The target is a WYL domain-containing protein from Pullulanibacillus, and the sequence used here may be just one domain of it.

Target sequence: MAIKKHVGDIIEMIYLDQHGDMSQRTIKVISQRGALLVAYCYTKQSIRTFSTDNILSWKLIKRATVAS

The binder is a 126-residue nanobody, starting from: QVQLVESGGGLVQAGGSLRLSCAASGRIDSTYIMGWFRQAQGKEREFVATIAWLGGPTYYTNSVKGRFTISRDDATNTVYLQMNSLKPEDTAIYYCAARRLSVGGRVSDPEKYAYWGQGTQVTVSS

Predicted structure:
């Protein structure tokens, strides 16, 4: 499993969709429930649901700022 | 710099099973996708299955879903194709192939694969 992602994190990932297409996506994490990741996808400019099993690689771009 | 060698092909009766192996030599790591293609006589090479990382995403062509399972042993850089419930239309030369993740695009596109094995014949008798 990849390093844990937190709500509000901005990550860049290579994602394999259900049609067999790989693409690079930049997303902001909204929530994760099991194998489903809900995020704002900057690439598509919309909220999308991703299967974490289909994230081929990812890296953290910006960690969410924690309000103190 | 990467060599791929398939094995495990042969003649089998319809309904039978075969397990193909693809041993990779050279520098293959988690930045690659490995896959299987096949080519029947007189037809174009077609995609069968792909795997990115041990326990990671797999993708199969519709005609083999539920019958074929692709797996990978990352420690030995070997990819396996377990073929069950074989049918005469599965008869083909099976090729192992490798590509980089960074190339992107459809995993089923043979033009994206930089490395290919020599092929192994699978013949399914009726």
């Amino acid at each position: 499993m990849a390093i844990k992602k937190h709500v509000g994190d901005i990550i860049e990932m290579i994602y394999l969709d259900q049609h067999g297409d790989m693409s690079q996506r930049t997303i902001k994490v909204i929530s994760q429930r099991g194998a489903l990741l809900v995020a704002y996808c900057y690439t598509k400019q919309s909220i999308r649901t991703f299967s974490t099993d289909n994230i081929l690689s990812w890296k953290l771009i910006k960690r969410a700022t924690v309000a103190s | 710099q990467v060599q791929l060698v398939e094995s495990g092909g042969g003649l089998v009766q319809a309904g039978g099973s075969l397990r193909l192996s693809c041993a990779a030599s050279g520098r293959i790591d988690s930045t690659y996708i490995m896959g299987w293609f096949r080519q029947a006589q007189g037809k174009e090479r077609e995609f069968v299955a792909t795997i990115a990382w041990l326990g990671g995403p797999t993708y199969y062509t519709n005609s083999v879903k539920g019958r074929f399972t692709i797996s990978r042993d990352d420690a030995t850089n070997t990819v396996y194709l377990q073929m069950n419930s074989l049918k005469p239309e599965d008869t083909a030369i099976y090729y192992c192939a490798a590509r980089r993740l960074s190339v992107g695009g459809r995993v089923s596109d043979p033009e994206k694969y930089a490395y290919w094995g020599q092929g192994t014949q699978v013949t399914v008798s009726s």

The site takes in the target's strand residues I14, L16, D17, G20 to Q24, L56 and S57, along with loop residues Q18, H19 and D53 to I55. Numbering runs sequentially along each chain, with no antibody scheme. Every structure and outcome here is a computed prediction, untested at the bench.

Each step mutates the baseline, meaning the best design so far. At first that is the starting nanobody, which has no reliable modelled position on the target.

Does the nanobody bind worse after Y59F and G104F? No, it is predicted to bind far better, and it now settles into a definite pose. In CDR2, F59 rests against the target's H19 and G20. In CDR3, F104 lies on the target's I14, S23 and Q24. Dropping a hydroxyl and adding a ring both supply nonpolar surface, which plausibly suits these patches, though we can't divide the credit. This becomes the baseline.

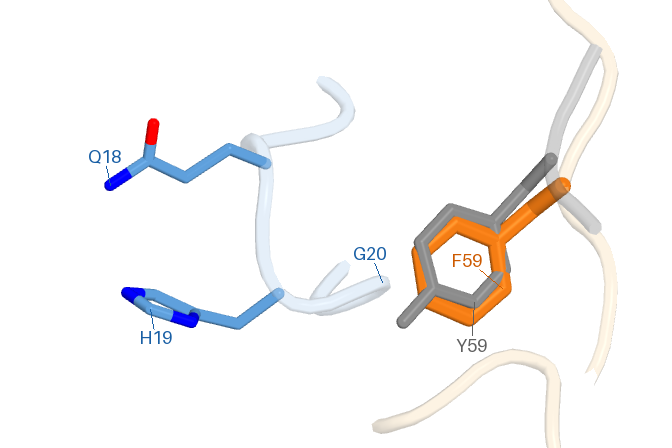
Y59F beside the target's Q18, H19 and G20, with the old side chain in gray, the new one in orange and target residues in blue. The close-ups each come from a single predicted structure, whose polar contacts are dashed; the text goes by what most predictions agree on, which may be fewer bonds.

Should we expect R99I, L101A and G105L to improve the binder? No, expect a steep decline, with no dependable pose left. Before these CDR3 mutations, R99 grazes the target's M22, L101 leans on its L56, and G105 makes a backbone-to-backbone hydrogen bond with M22. Alanine may be too short to reach L56, and leucine may disturb the backbone pairing. The baseline stays.

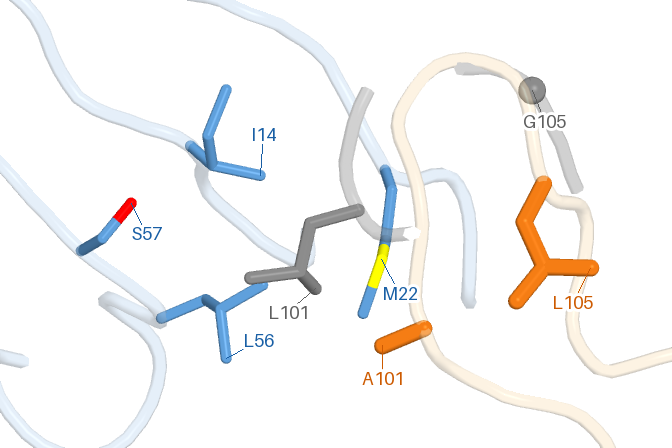
G105L and L101A with the target's I14, M22, L56 and S57.

With A52T, F59Y and V107E, is binding tightened or loosened? Greatly loosened, by the look of the model, which can no longer place the binder with confidence. In the baseline, CDR2's A52 just reaches the target's L56, F59 covers H19 and G20, and CDR3's V107 sits on G20 and hydrogen-bonds to it through the backbone. All the replacements are more polar, and glutamate may be unwelcome near the target's acidic D21. None is kept.

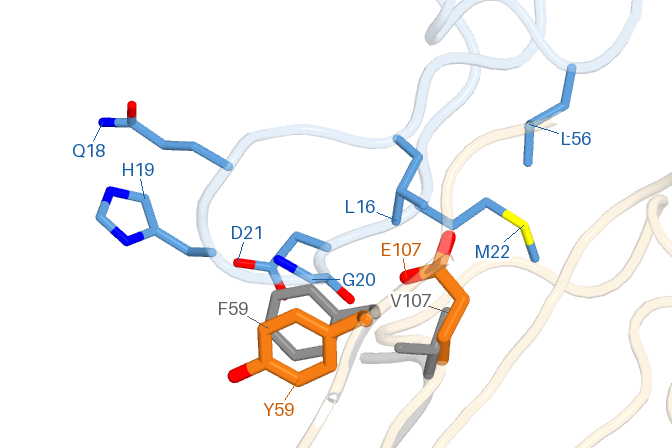
V107E and F59Y laid onto the earlier design's pose, near the target's L16, H19, G20, D21 and M22.

What do P57K and R99I do to the strength of the complex? They are predicted to weaken it severely, and the pose becomes uncertain. The binder's P57, in CDR2, had nestled against the target's L16, N54 and L56, and a charged lysine seems a poor match for those leucines. R99's faint contact with the target's M22 says little about its share of the loss.

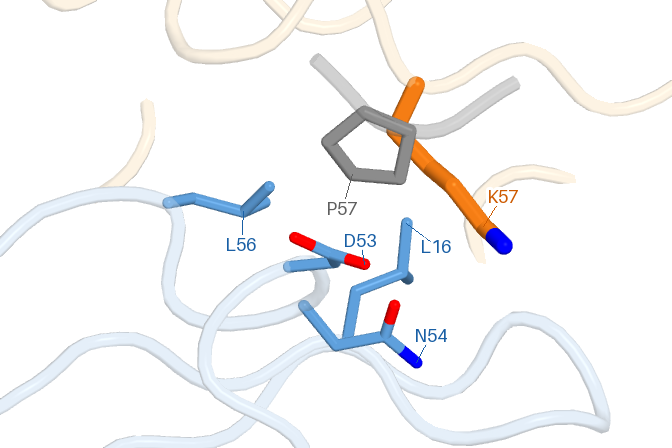
P57K with the target's L16, D53, N54 and L56.

What's the verdict on P57W and R99Q? Very unfavourable in the prediction, again without a trustworthy pose. Tryptophan may be too bulky for proline's spot on the target's L16, N54 and L56. But this step also removes the binder's R99, so position 57 can't take the blame alone. The baseline holds.

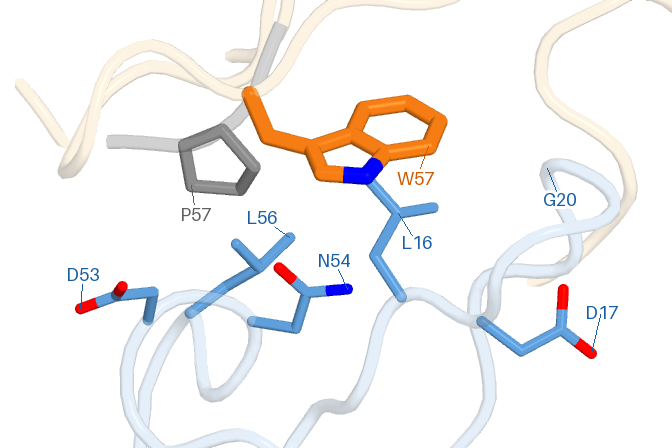
P57W with the target's L16, D17, G20, D53, N54 and L56.

Is the nanobody a weaker binder after L101I and R106K? No, its predicted binding is better. L101 lay only on the target's L56, whereas I101 also reaches I14 and M22. R106, also in CDR3, simply rested on the target's D21, while K106 adds a salt bridge to it and a hydrogen bond to the H19 backbone. The binder's F104 picks up M22 too. Both mutations keep the chemistry and change the shape, apparently for a closer fit, and both go into the new baseline.

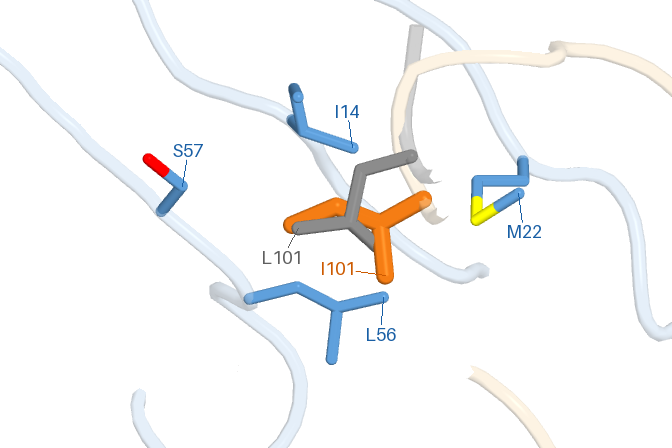
L101I with the target's I14, M22, L56 and S57.

If we introduce F59L and F104G, should the binder improve? No, the model points to a large decline and gives no reliable pose. In this baseline, F59 spans the target's L16, Q18, H19 and G20, and F104 spans I14, M22, S23 and Q24. Removing both rings probably strips away too much packing surface, so the phenylalanines stay.

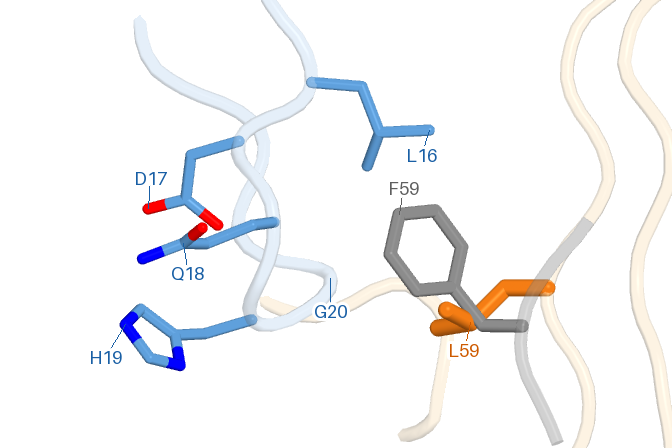
F59L with the target's L16, D17, Q18, H19 and G20.

Do L54S, P57V and V103I tighten or loosen binding? Seemingly neither, as the prediction is about the same. In CDR2, L54 had no consistent contact, and S54 hydrogen-bonds to the backbone of the target's L56. V57 inherits proline's place on L16, N54 and L56. In CDR3, I103 only brushes the target's M22, as valine did, and V107 gains L16. The extra contacts bring no clear benefit, and the baseline is unchanged.

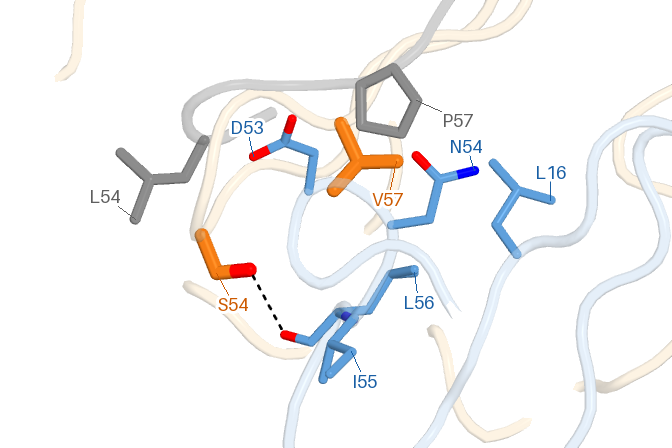
P57V and L54S with the target's L16, D53, N54, I55 and L56.

How do F59Y, I101F and K106N affect the strength of the complex? They weaken it greatly in the model. Y59 gains a hydrogen bond to the backbone of the target's D17 but leaves H19. F101 keeps L56 and loses I14 and M22. N106 still bonds to the H19 backbone and now touches G20, but swaps the D21 salt bridge for a neutral hydrogen bond. New hydrogen bonds apparently don't make up for what is lost.

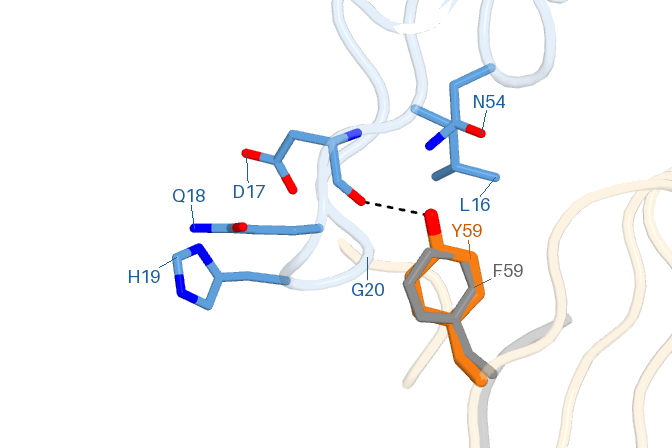
F59Y with the target's L16, D17, Q18, H19, G20 and N54.

What's the verdict on A52V and G105V? Unfavourable, with much weaker predicted binding and no settled pose. A52 was only just in touch with the target's L56, and G105 was paired with the M22 backbone. Glycine can adopt backbone angles that are costly for other residues, so valine may strain CDR3, although crowding at position 52 could also contribute.

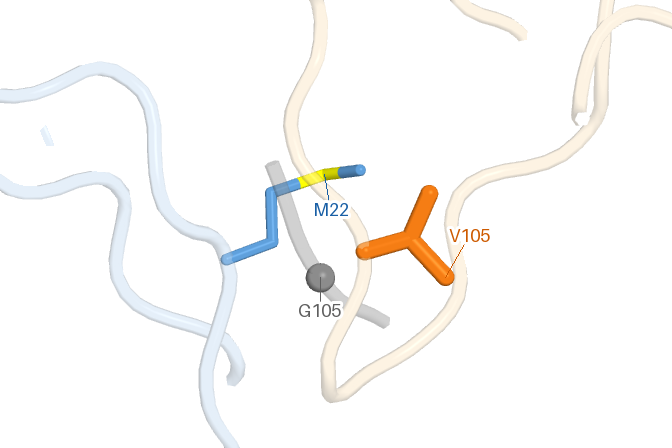
G105V beside the target's M22.

Does the nanobody bind worse with G105R and K106Q? Yes, far worse by prediction, and the model loses confidence in its placement. These neighbours had gripped the target's strand and loop, G105 at the M22 backbone and K106 at H19 and D21. Glutamine cannot form a salt bridge, and a positive charge one position earlier evidently doesn't rescue the design.

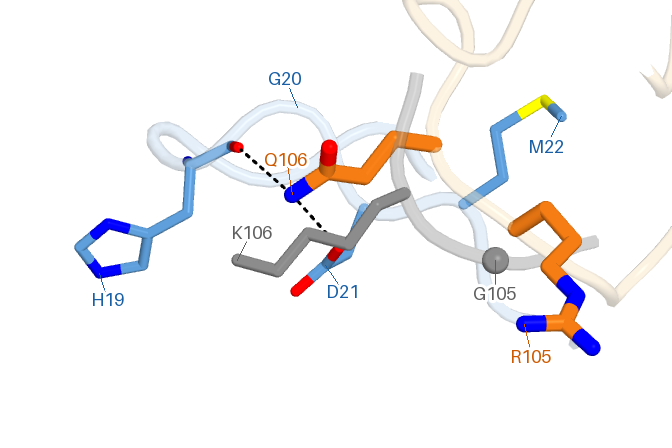
K106Q and G105R with the target's H19, G20, D21 and M22.

Should we expect an improvement from R100S and G105P? No, expect a large drop. In CDR3, S100 skims the target's M22 just as arginine did, and P105 retains a backbone hydrogen bond to it. Elsewhere, the binder's P57 loses the target's L16 and I101 loses M22, while V107 gains both. A rigid proline may be shifting the loop, but these contacts don't fully explain so large a fall.

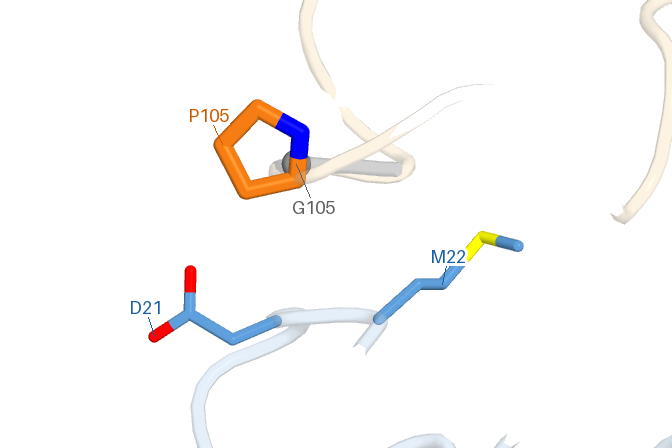
G105P with the target's D21 and M22.

With A52S, I101F and F104T, is binding tighter or looser? Much looser, according to the model. S52 stays at the fringe of the target's L56. F101 again gives up I14 and M22, and T104 keeps M22 and S23 but not I14 or Q24. Although V107 gains M22, neither CDR3 position now covers the target's I14, a plausible source of the loss.

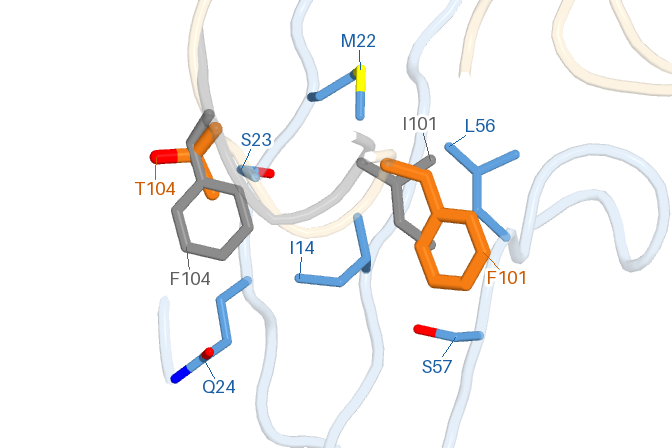
F104T and I101F with the target's I14, M22, S23, Q24, L56 and S57.

What do T58P, I101L and K106R do to the complex? They weaken its predicted binding. Position 58, in CDR2, has no lasting contact before or after. L101 retreats to the target's L56 alone, and R106 loses the D21 salt bridge and the H19 hydrogen bond. The binder's P57 slides from L16 and L56 to D53, F104 loses M22, and V107 gains L16. This supports keeping I101 and K106 as a pair, though the new proline may contribute.

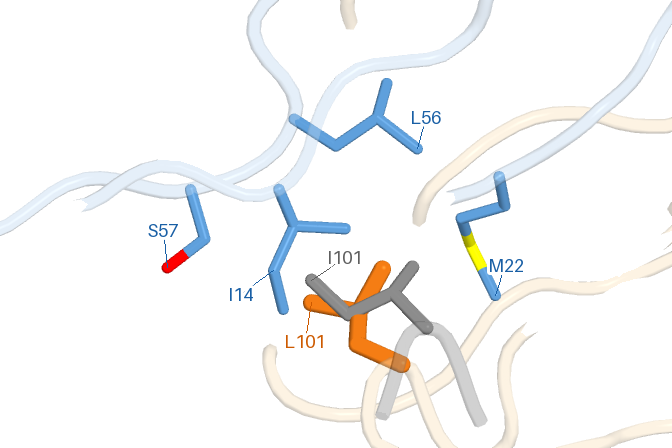
I101L with the target's I14, M22, L56 and S57.

And the verdict on M34I, L54S and P57V? Favourable: predicted binding improves. S54 lightly meets the target's L56, V57 keeps proline's partners L16, N54 and L56, and V107 gains L16 and M22. CDR1's position 34 has no regular target contact with either side chain. Since L54S and P57V were neutral alongside V103I, the difference lies in adding M34I or keeping V103, perhaps through how the loops are supported. All three mutations join the baseline.

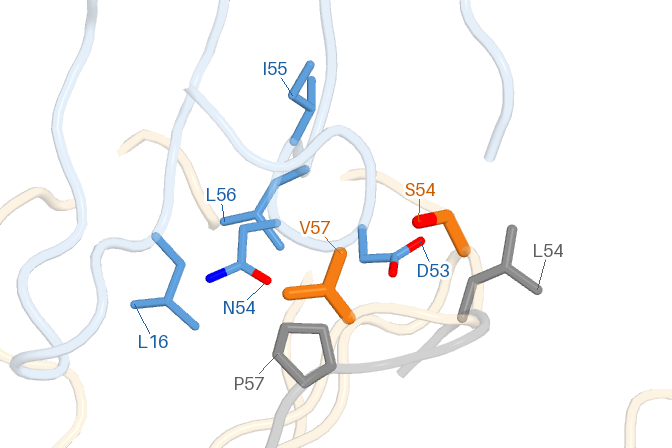
P57V and L54S with the target's L16, D53, N54, I55 and L56.

Is the nanobody a poorer binder after V57F, R99F and I101M? Yes, it is predicted to be much poorer. F57 touches the same target residues as valine, and F99 sits more firmly on the target's M22 than arginine did. But M101 loses I14, and V107 loses M22. Every design lacking R99 has fared badly, which suggests a role beyond its light contact, though it has never been mutated alone.

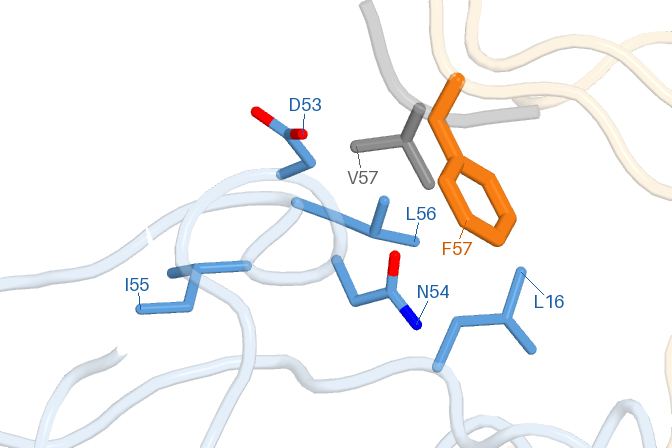
V57F with the target's L16, D53, N54, I55 and L56.

Should G105L and K106N improve the binder? No, the expected decline is steep. L105 keeps the backbone bond to the target's M22. K106 shows no salt bridge in this baseline, and N106 keeps its H19 and D21 contacts while adding G20 and a hydrogen bond to D21. However, the binder's I101 loses M22, and F104 loses I14 and S23 as V103 takes them over. F59 gains Q18. The likely cost is a rearranged CDR3.

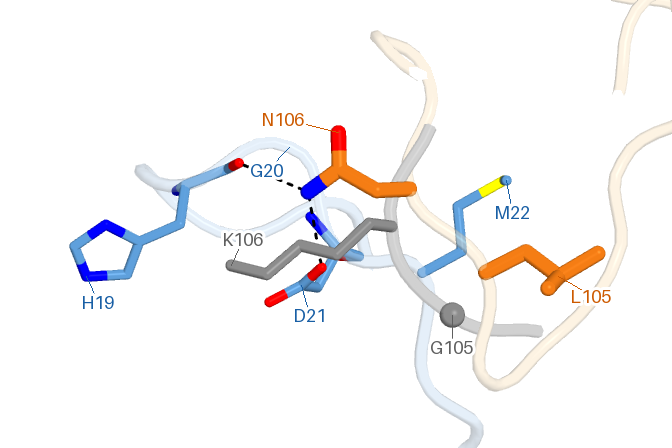
K106N and G105L with the target's H19, G20, D21 and M22.

Do V57I and I101F tighten or loosen binding? They loosen it, going by the prediction. This time F101 keeps the target's I14, M22 and L56 and even adds the target's S57. But the binder's I57 holds only N54 and L56, and both it and V107 lose L16. The larger side chains may be nudging the binder off that leucine, so the baseline stays.

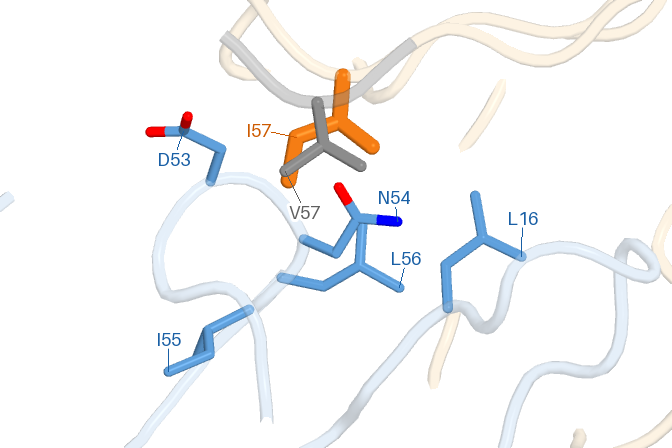
V57I with the target's L16, D53, N54, I55 and L56.

The best design overall therefore carries M34I, L54S, P57V, Y59F, L101I, G104F and R106K. It is predicted to bind far better than the start, with moderate confidence in the modelled interface.

Final sequence: QVQLVESGGGLVQAGGSLRLSCAASGRIDSTYIIGWFRQAQGKEREFVATIAWSGGVTFYTNSVKGRFTISRDDATNTVYLQMNSLKPEDTAIYYCAARRISVFGKVSDPEKYAYWGQGTQVTVSS

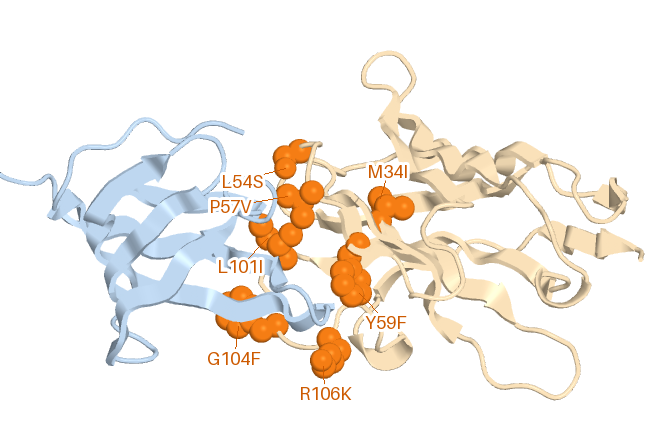
The final complex, with the target in pale blue, the binder in pale orange and side chains that differ from the start as orange spheres.

So what does this target want? The predictions favor nonpolar cover for its I14, L16, M22 and L56. On the binder, that means isoleucine at 101 across I14, M22 and L56, compact valine or proline at 57 on L16, N54 and L56, and valine at 107 on L16, G20 and M22, with CDR1's I33 also on M22. They favor phenylalanine at 59 over the target's H19 and G20, and at 104 over I14, S23 and Q24. The binder's G105 and V107 pair with the backbone of M22 and G20, and between them lysine is preferred at 106, beside the target's H19 and D21.

The predictions disfavor replacing the binder's G105, R99 or A52, adding bulk at 57 or 101, putting charge at 57 or 107, and giving up either phenylalanine. All of those mutations came in combinations, so each warning is an inference.